# Mutating a helical minibinder against a COMM domain-containing protein

The starting design is a 93-residue, four-helix minibinder that lies across helices and strands of its target, a COMM domain-containing protein from Euthyneura. All structures and effects on binding described here come from computation, not from measurement.

Target sequence: MMADLKGESALEDISKASIQDIENLCHLIANSICRDGAIDPGQFSSIWSLEKWWQIQTGLRSILKTAVGKNWANDQISNALGSLDDSYKKIICDVVSIHKEALRNKLIQDTTAVSHSVLADFDWKLKLTLASDKLASLQEPLLQLSMDVRQSNGKRKIVTVELDQSELSKLISSLESCSKSVQQLTTTAPQP

Starting design: GIFESAEEMHRVFKGHLVRAKERGDPEEAARILVNYGIRLSKYFGYSPEQIAEINLRLRRELREEGFITDEEYLEFLAQAIEILRRLLRALNQ

Structure prediction before any mutation:
């Protein structure tokens, strides 16, 4: 759901600004996203109250982020803008296109920063340790994988996962099935 | 475990895969896919069919969002499968 661009009131308020003002605002929003900055609401105080400014700015920011993050085509962006006049929709789509690479690089940065904040729980290596049932010469080989999980509070936890031959085979089959499906999609369609 | 939900784990693993791609490290990407499969199986109890579907969803999202091409994803899968096959061979010796 688009956070603050719902209903006719928000769309009507956008229409109170000129096309040029909306174009300038979208450029400012794109730049502020890339630099983790803020936009001075005073630049638009002759058009909107502070409350309406917050609604419009937040909604447009959400649209720009979502459109680039999900790689929306122009018709998808237009649908998200509801009943806005086509001249406004075109300008917003144009600004998204202009800033797409910069916004995408920022979203990659933010996506990988989340990974870094949880990196301690991925700070594990595949350690091959063959374990067997040592009782009465009966042996069933087991793979032990040790995961060195570091929680956000700084504490470390070693988690051991055991896998047998059947579990490994099933996991291999799962990934092979995925690979075959992807291959079929690439071989049955014209390549760019 | 460490993740409260499969959705949370999905977002985190997607982020790690994007980072591995940006660093030009397909071996790291392969290890991430192995780790993800093991966690889906052992911590969330997903079947092999469900794990395949989850990986297809991950592939579709990465392709649609322009992070990783199908050719790159196939490379990561091939290396992940080879890691698992090496482990299986070691287990059988």
């Amino acid at each position: 759901m688009m956070a603050d661009l719902k209903g006719e009131s928000a769309l009507e308020d956008i229409s109170k600004a000129s096309i040029q003002d909306i174009e300038n605002l979208c450029h400012l929003i794109a730049n502020s996203i890339c630099r983790d900055g803020a936009i001075d609401p005073g630049q638009f105080s002759s058009i909107w109250s502070l409350e309406k400014w917050w609604q419009i700015q937040t909604g447009l920011r959400s649209i720009l982020k979502t459109a680039v993050g999900k790689n929306w085509a122009n018709d998808q962006i237009s649908n998200a803008l509801g009943s806005l006049d086509d001249s406004y929709k075109k300008i917003i789509c144009d600004v998204v296109s202009i800033h797409k690479e910069a916004l995408r690089n920022k979203l990659i940065q933010d996506t990988t920063a989340v990974s870094h904040s949880v990196l301690a729980d991925f700070d594990w290596k595949l350690k091959l340790t063959l374990a067997s049932d040592k009782l009465a010469s009966l042996q069933e080989p087991l793979l032990q994988l040790s995961m060195d999980v570091r929680q956000s509070n700084g504490k470390r936890k070693i988690v051991t996962v055991e896998l047998d031959q059947s579990e490994l085979s099933k996991l291999i089959s799962s990934l092979e099935s995925c690979s075959k499906s992807v291959q079929q999609l690439t071989t049955t369609a014209p390549q760019p | 475990g460490i993740f409260e939900s499969a959705e949370e784990m999905h977002r985190v693993f997607k982020g790690h895969l994007v980072r591995a791609k940006e660093r030009g490290d397909p071996e790291e990407a392969a290890r991430i896919l192995v780790n993800y499969g093991i966690r889906l199986s052992k911590y969330f109890g997903y079947s092999p069919e469900q794990i395949a579907e989850i990986n297809l969803r991950l592939r579709r999202e990465l392709r649609e969002e322009g992070f990783i091409t199908d050719e790159e994803y196939l490379e990561f899968l091939a290396q992940a499968i080879e890691i698992l096959r090496r482990l299986l061979r070691a287990l059988n010796q």

The binder's helices 3 and 4 run along the target's helix from Gln165 to Thr186. Helix 2 meets the target's strands around Val161 and Leu163, while helix 1 and the N-terminal loop gather around the target's Phe122. Each mutant is made from, and compared with, the best design so far, called the template. Mutations are always in the binder.

## Helix 4 and its neighbours

The first mutant combines glycine 37 to lysine, alanine 52 to proline, leucine 77 to phenylalanine and leucine 87 to asparagine. In the template, Gly37 grazes the target's Leu171 and Ala52 makes a backbone hydrogen bond to its Ser174. Leu77 lies against the target's Leu175, Cys178 and Ser179, and Leu87 against its Leu143 and Leu168.

This mutant is expected to be a much weaker binder and is dropped. Phe77 keeps the same partners, but Pro52 loses the hydrogen bond and Asn87 loses Leu168. A proline within a helix and a polar amide among leucines are both plausible causes, though neither is tested alone.

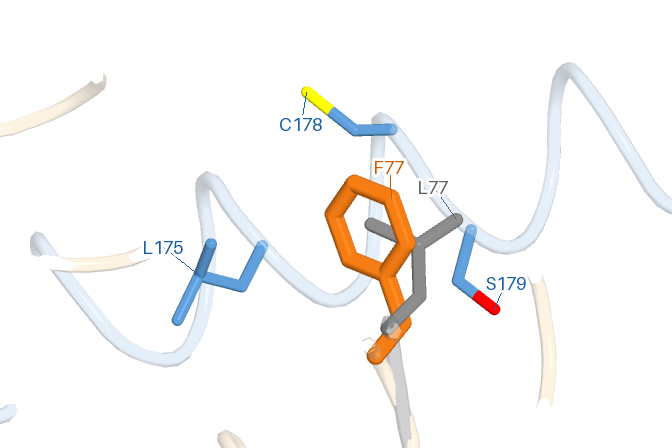
Leucine 77 to phenylalanine beside the target's Leu175, Cys178 and Ser179, with the old binder overlaid on the new pose; in the close-ups, the old side chain is gray, the new one orange and target residues blue. Only one of the repeated predictions is pictured each time, with dashes for its possible hydrogen bonds; only those that persist from model to model count as bonds in the text.

Isoleucine 83 to leucine alters a residue that only brushes the target's Leu126. The mutant ranks about level with the template, which stays. Leu83 finds no lasting partner, so this position probably contributes little with either side chain.

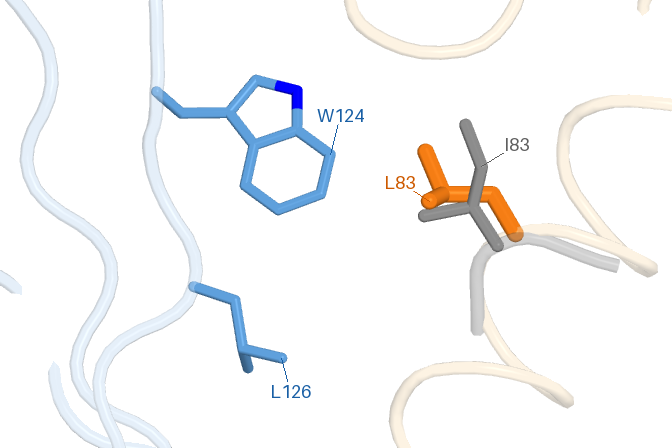
Isoleucine 83 to leucine, with the target's Trp124 and Leu126.

Near the binder's C-terminus, asparagine 92 to leucine replaces a faint contact with the target's Gln165. Predicted binding is essentially unchanged, and the mutation is not kept. Leu92 does settle against Gln165, but a nonpolar side chain may have little to gain from so polar a partner.

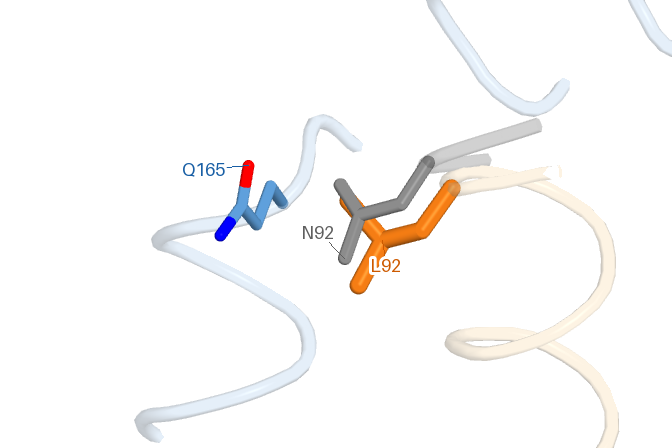
Asparagine 92 to leucine, next to the target's Gln165.

## Helix 1 and the loops

Histidine 16 to glutamate puts a negative charge where the ring rests on the target's Ser115, Leu119 and Phe122. The mutant ranks much as the template does and is set aside. The pose shifts, and Glu16 retains only Phe122, which suggests that the histidine's other contacts are dispensable.

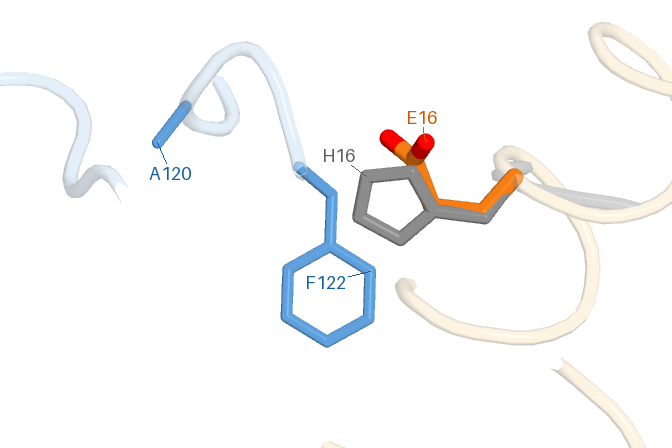
Histidine 16 to glutamate near the target's Ala120 and Phe122, with the old binder overlaid on the new pose.

In the loop before helix 4, phenylalanine 67 to leucine removes a ring that leans on the target's Arg104 and Ile108. No real change in binding is predicted, so the template stands. Leu67 touches Ile108 and Thr111 instead, and the site does not appear to need an aromatic residue.

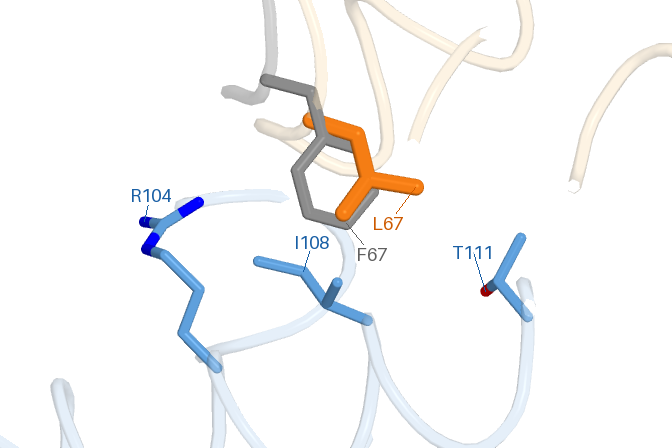
Phenylalanine 67 to leucine, with the target's Arg104, Ile108 and Thr111.

The next mutant joins isoleucine 2 to proline, histidine 16 to aspartate, arginine 59 to glutamine and phenylalanine 67 to leucine. Ile2 contacts the target's Asp121 and Val149, and Arg59 its Val182, while His16 and Phe67 sit as just described.

It ranks about the same and is not adopted. Gln59 still reaches Val182, but Pro2 merely skims Lys157, and neither Asp16 nor Leu67 holds a steady contact. The lost contacts may be worth little, although opposing effects could also cancel.

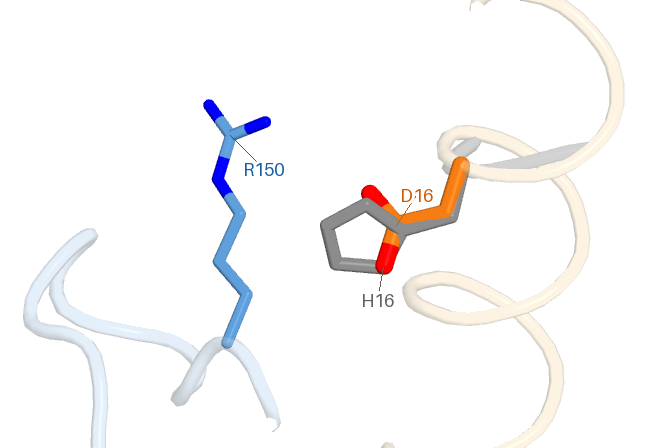
Histidine 16 to aspartate and the target's Arg150, with the old binder overlaid on the new pose.

Another combination pairs isoleucine 2 to proline with phenylalanine 3 to tyrosine, arginine 39 to leucine and asparagine 92 to arginine. Ile2 starts on the target's Asp121 and Val149, and Phe3 on its Phe122. Arg39 only grazes the target's Asp121, Phe122, Met147 and Val149, as Asn92 does Gln165.

Together these mutations are predicted to boost binding, and all four pass into the new template. Pro2 makes a backbone hydrogen bond to the target's Gln151 and rests on Val159, and Tyr3 moves to Val149. Leu39 packs against Met147, and Arg92 hydrogen-bonds to Gln165. A closer fit to the strands and a polar partner for Gln165 may both help, but the credit cannot be divided.

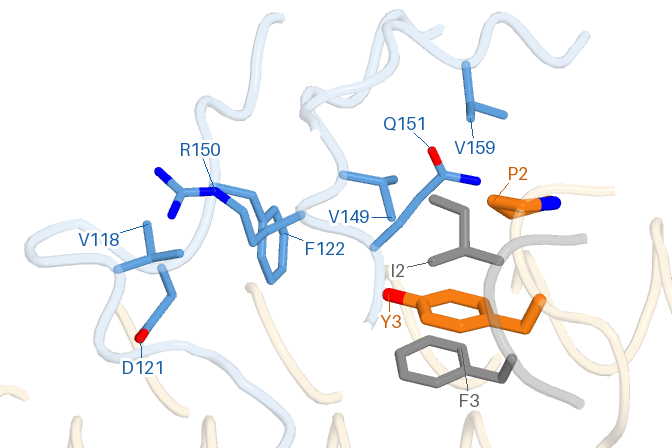
Isoleucine 2 to proline and phenylalanine 3 to tyrosine, among target residues including Phe122, Val149, Gln151 and Val159.

## Along helices 2, 3 and 4

This template now receives glutamate 28 to phenylalanine, leucine 39 to tyrosine, leucine 74 to methionine and leucine 91 to asparagine. Glu28 hardly reaches the target's Leu119, Leu39 lies on its Met147, and Leu74 meets its Ser179, Val182 and Gln183. Leu91 nestles among the target's Pro141, Leu142, Leu143, Asp164 and Gln165.

The mutant ranks lower and is discarded. Phe28 gains Phe122, Tyr39 adds Val159, and Met74 keeps the same neighbours. Asn91, however, holds only Pro141, and the hydrogen bond from the adjacent Arg92 disappears. Putting a polar residue into this largely nonpolar pocket is the likeliest cause, though the other mutations may contribute.

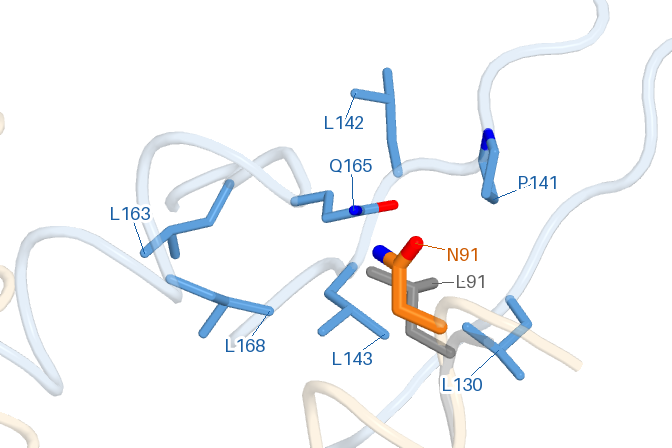
Leucine 91 to asparagine, with target residues including Pro141, Leu142, Leu143 and Gln165.

Arginine 11 to alanine, glutamate 22 to aspartate, glutamate 65 to lysine and leucine 87 to methionine come next, as one mutant. Arg11 brushes the target's Thr111 and Val114, Glu22 rests on its Ile108, and Glu65 skims its Gly69, Lys70 and Arg104. Leu87 here contacts the target's Leu126, Leu143 and Leu168.

The result is expected to bind about as well as the template, which is retained. Ala11, Asp22 and Lys65 make no lasting contacts, while Met87 fits against Trp124, Leu143 and Leu168. Methionine probably preserves the nonpolar bulk that suits this patch.

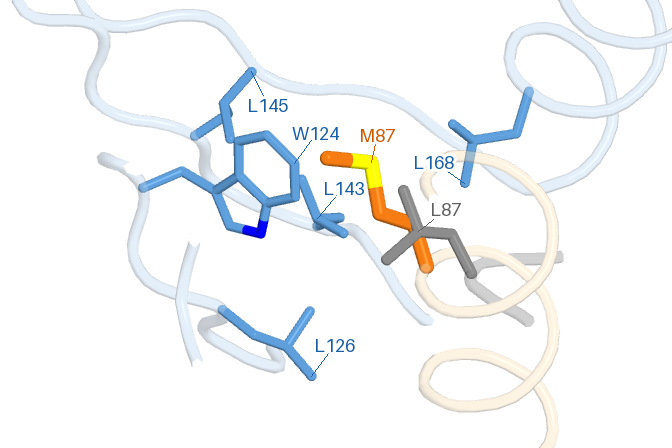
Leucine 87 to methionine, with the target's Trp124, Leu126, Leu143, Leu145 and Leu168.

Asparagine 55 to alanine trims a helix 3 side chain lying on the target's Cys178. The ranking hardly moves, and the mutation is left out. Ala55 still touches Cys178, so the amide seems unnecessary.

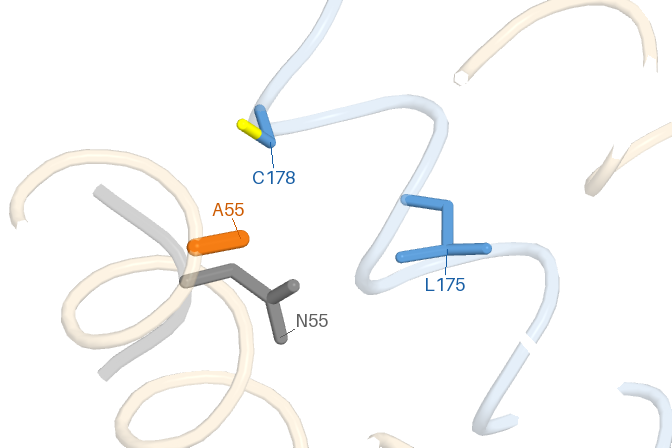
Asparagine 55 to alanine, beside the target's Leu175 and Cys178.

## The N-terminal region and the target's strands

Histidine 16 to aspartate is now made on its own. In the current template, His16 sits against the target's Ser115, Asp121 and Phe122.

The mutant is expected to be a stronger binder and becomes the template. The pose shifts, and Asp16 forms a salt bridge with the target's Arg150. The binder's Val12 also meets Arg150, and its Phe13 meets Val149. Charge pairing probably supports this arrangement, but it depends on context: on the starting template, neither glutamate alone nor aspartate in a combination made this bridge or raised the ranking.

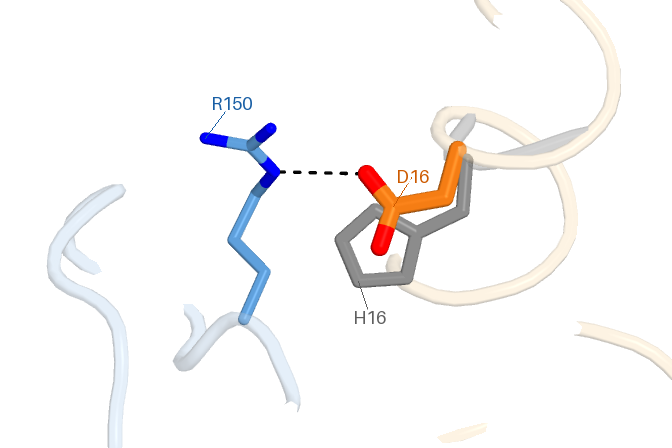
Histidine 16 to aspartate as a single mutation, with the target's Arg150 and the old binder overlaid on the new pose.

Tyrosine 3 to glutamine changes a residue that, in the shifted pose, lies against the target's Arg150 and hydrogen-bonds to its backbone. This is predicted to diminish binding sharply, so Tyr3 stays. Gln3 has no steady partner, the pose moves, and the binder's Pro2, Val12 and Phe13 lose their respective contacts with Val159, Ser152 and Val149. Glutamine can form hydrogen bonds too, so the tyrosine's reach and broad ring probably matter in holding this region.

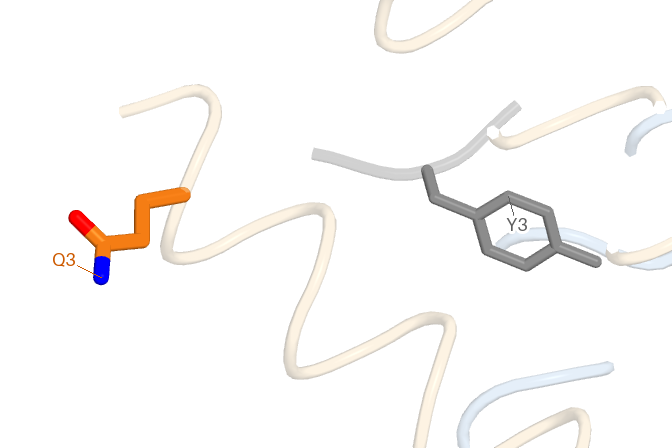
Tyrosine 3 to glutamine, with the old binder overlaid on the new pose and no target residue near enough to draw.

The following mutant carries phenylalanine 13 to tyrosine, arginine 59 to histidine, aspartate 70 to valine and leucine 87 to valine. Phe13 rests on the target's Val149, Arg59 on its Val182, and Asp70 on its Val182 and Thr186. Leu87 now touches the target's Trp124, Leu143 and Leu168.

It ranks below the template and is passed over. In a shifted pose, Tyr13 only grazes Val149 and the shorter Val87 loses Trp124. His59 keeps Val182, and Val70 meets Leu185 and Thr186. Looser packing at positions 13 and 87 could explain the decline, but neither is isolated.

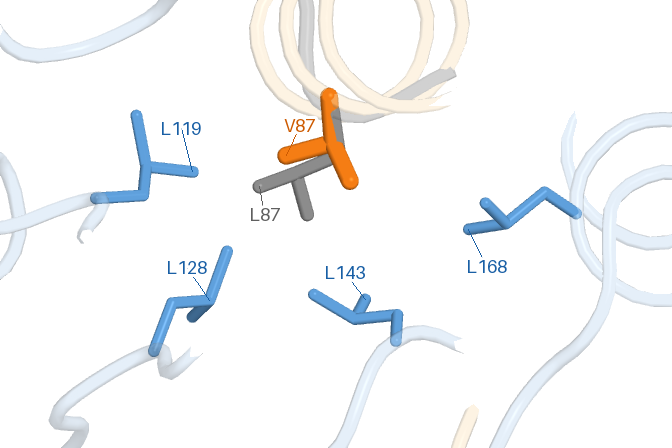
Leucine 87 to valine among the target's Leu119, Leu128, Leu143 and Leu168, with the old binder overlaid on the new pose.

Tyrosine 3 to histidine is tried with isoleucine 38 to methionine, tyrosine 73 to valine and leucine 84 to isoleucine. Tyr3 holds the target's Arg150, and Ile38 contacts its Met147 and Leu163. Tyr73 brushes the target's Cys178, while Leu84 lies on its Leu171 and Ile172.

This mutant ranks far lower, leaving the template in place. Met38 and Ile84 remain well surrounded by nonpolar residues, and Val73 stays marginal. His3 loses steady contact as the pose shifts, and the binder's Pro2 and Glu8 let go of Val159 and Ser152. The resemblance to the Gln3 mutant points to the missing tyrosine, without clearing the other mutations.

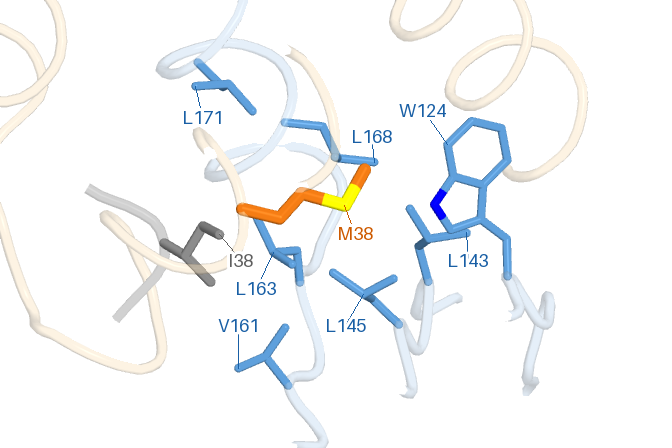
Isoleucine 38 to methionine, with target residues including Leu143, Leu145 and Leu163.

## Side chains on helices 1 and 2

Glycine 37 to alanine adds a methyl group where the binder just skirts the target's Leu171. Predicted binding stays about the same, and the template is unchanged. The pose shifts, but Ala37 only grazes Leu171 and Leu175, apparently too lightly to matter.

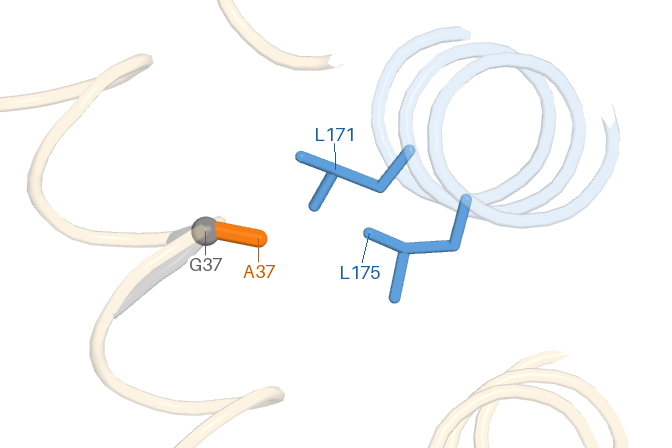
Glycine 37 to alanine near the target's Leu171 and Leu175, with the old binder overlaid on the new pose.

Valine 12 to isoleucine enlarges a side chain resting on the target's Arg150 and Ser152. The two designs rank alike, and valine is retained. Ile12 has the same partners, so its extra carbon seems to find nothing new.

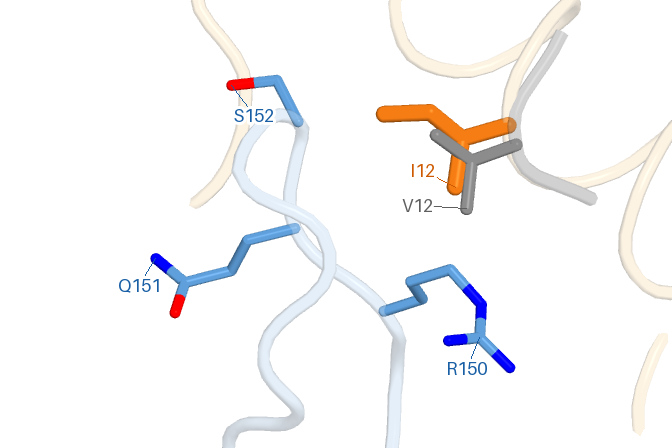
Valine 12 to isoleucine, with the target's Arg150, Gln151 and Ser152.

Arginine 19 to histidine replaces a positive charge close to the target's likewise positive Arg150. The mutant is expected to be neither stronger nor weaker, and is not carried forward. His19 meets Leu119 in a shifted pose, while the binder's Phe13 loses Val149 and its Asp16 packs less closely with Arg150. These losses may offset any relief from repulsion.

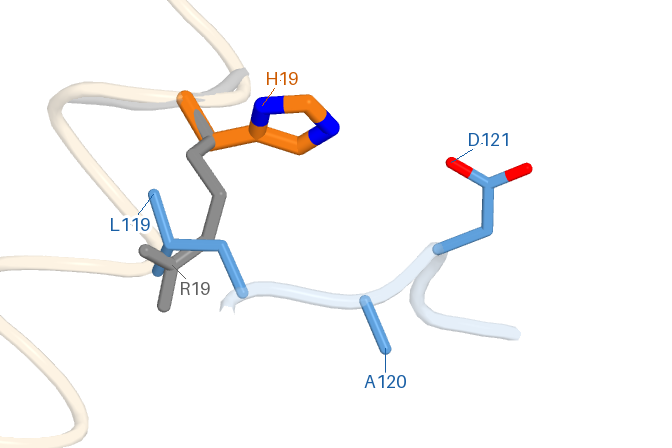
Arginine 19 to histidine near the target's Leu119, Ala120 and Asp121, with the old binder overlaid on the new pose.

Tyrosine 43 to phenylalanine takes the hydroxyl from a ring lying on the target's Val159. The mutant ranks on a par with the template and does not replace it. Phe43 keeps the contact, suggesting that the ring is enough here.

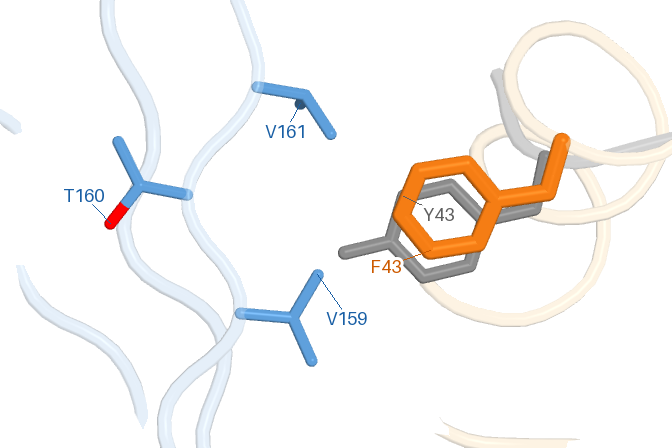
Tyrosine 43 to phenylalanine, with the target's Val159, Thr160 and Val161.

## What the target wants from a binder

The best design carries isoleucine 2 to proline, phenylalanine 3 to tyrosine, histidine 16 to aspartate, arginine 39 to leucine and asparagine 92 to arginine. It is expected to be a much stronger binder than the starting design, and its interface is modelled with confidence.

Final design: GPYESAEEMHRVFKGDLVRAKERGDPEEAARILVNYGILLSKYFGYSPEQIAEINLRLRRELREEGFITDEEYLEFLAQAIEILRRLLRALRQ

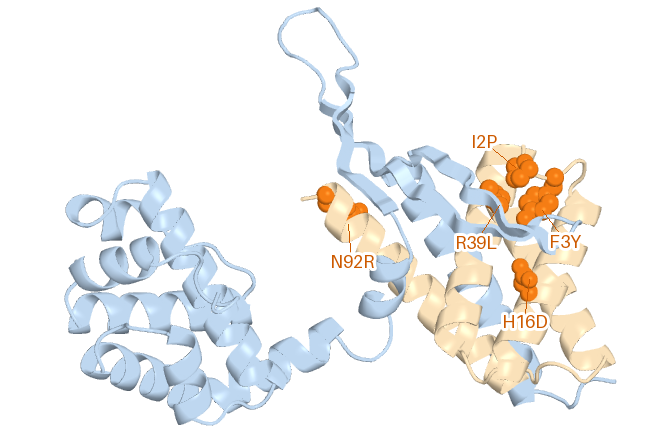
The whole final complex, with the target pale blue, the binder pale orange and the side chains that differ from the start as orange spheres.

The predictions favor a long nonpolar face on helix 4. The binder's Leu74, Leu77, Ile81, Leu84 and Leu88 follow the target's helix, while Leu87 and Leu91 cover the patch around the target's Leu143. Leucine or methionine suits position 87. On helix 2, Ile38 and Leu39 cover the target's Met147, and either tyrosine or phenylalanine serves at position 43. Polar contacts flank this surface, pairing the binder's Lys42, Arg85 and Arg92 with the target's Glu167, Glu176 and Gln165, respectively.

The clearest single-mutation evidence concerns the target's Arg150. In the final pose, the predictions favor tyrosine at binder position 3 to lie against it and bond to its backbone, and aspartate at position 16 to pair with its charge. Conservative changes at positions 12, 37 and 83 offer little.

Above all, the predictions argue against giving up Tyr3. More tentatively, since these appear only in combinations, they disfavor asparagine at position 87 or 91, a shorter valine at 87, and proline at 52 within helix 3.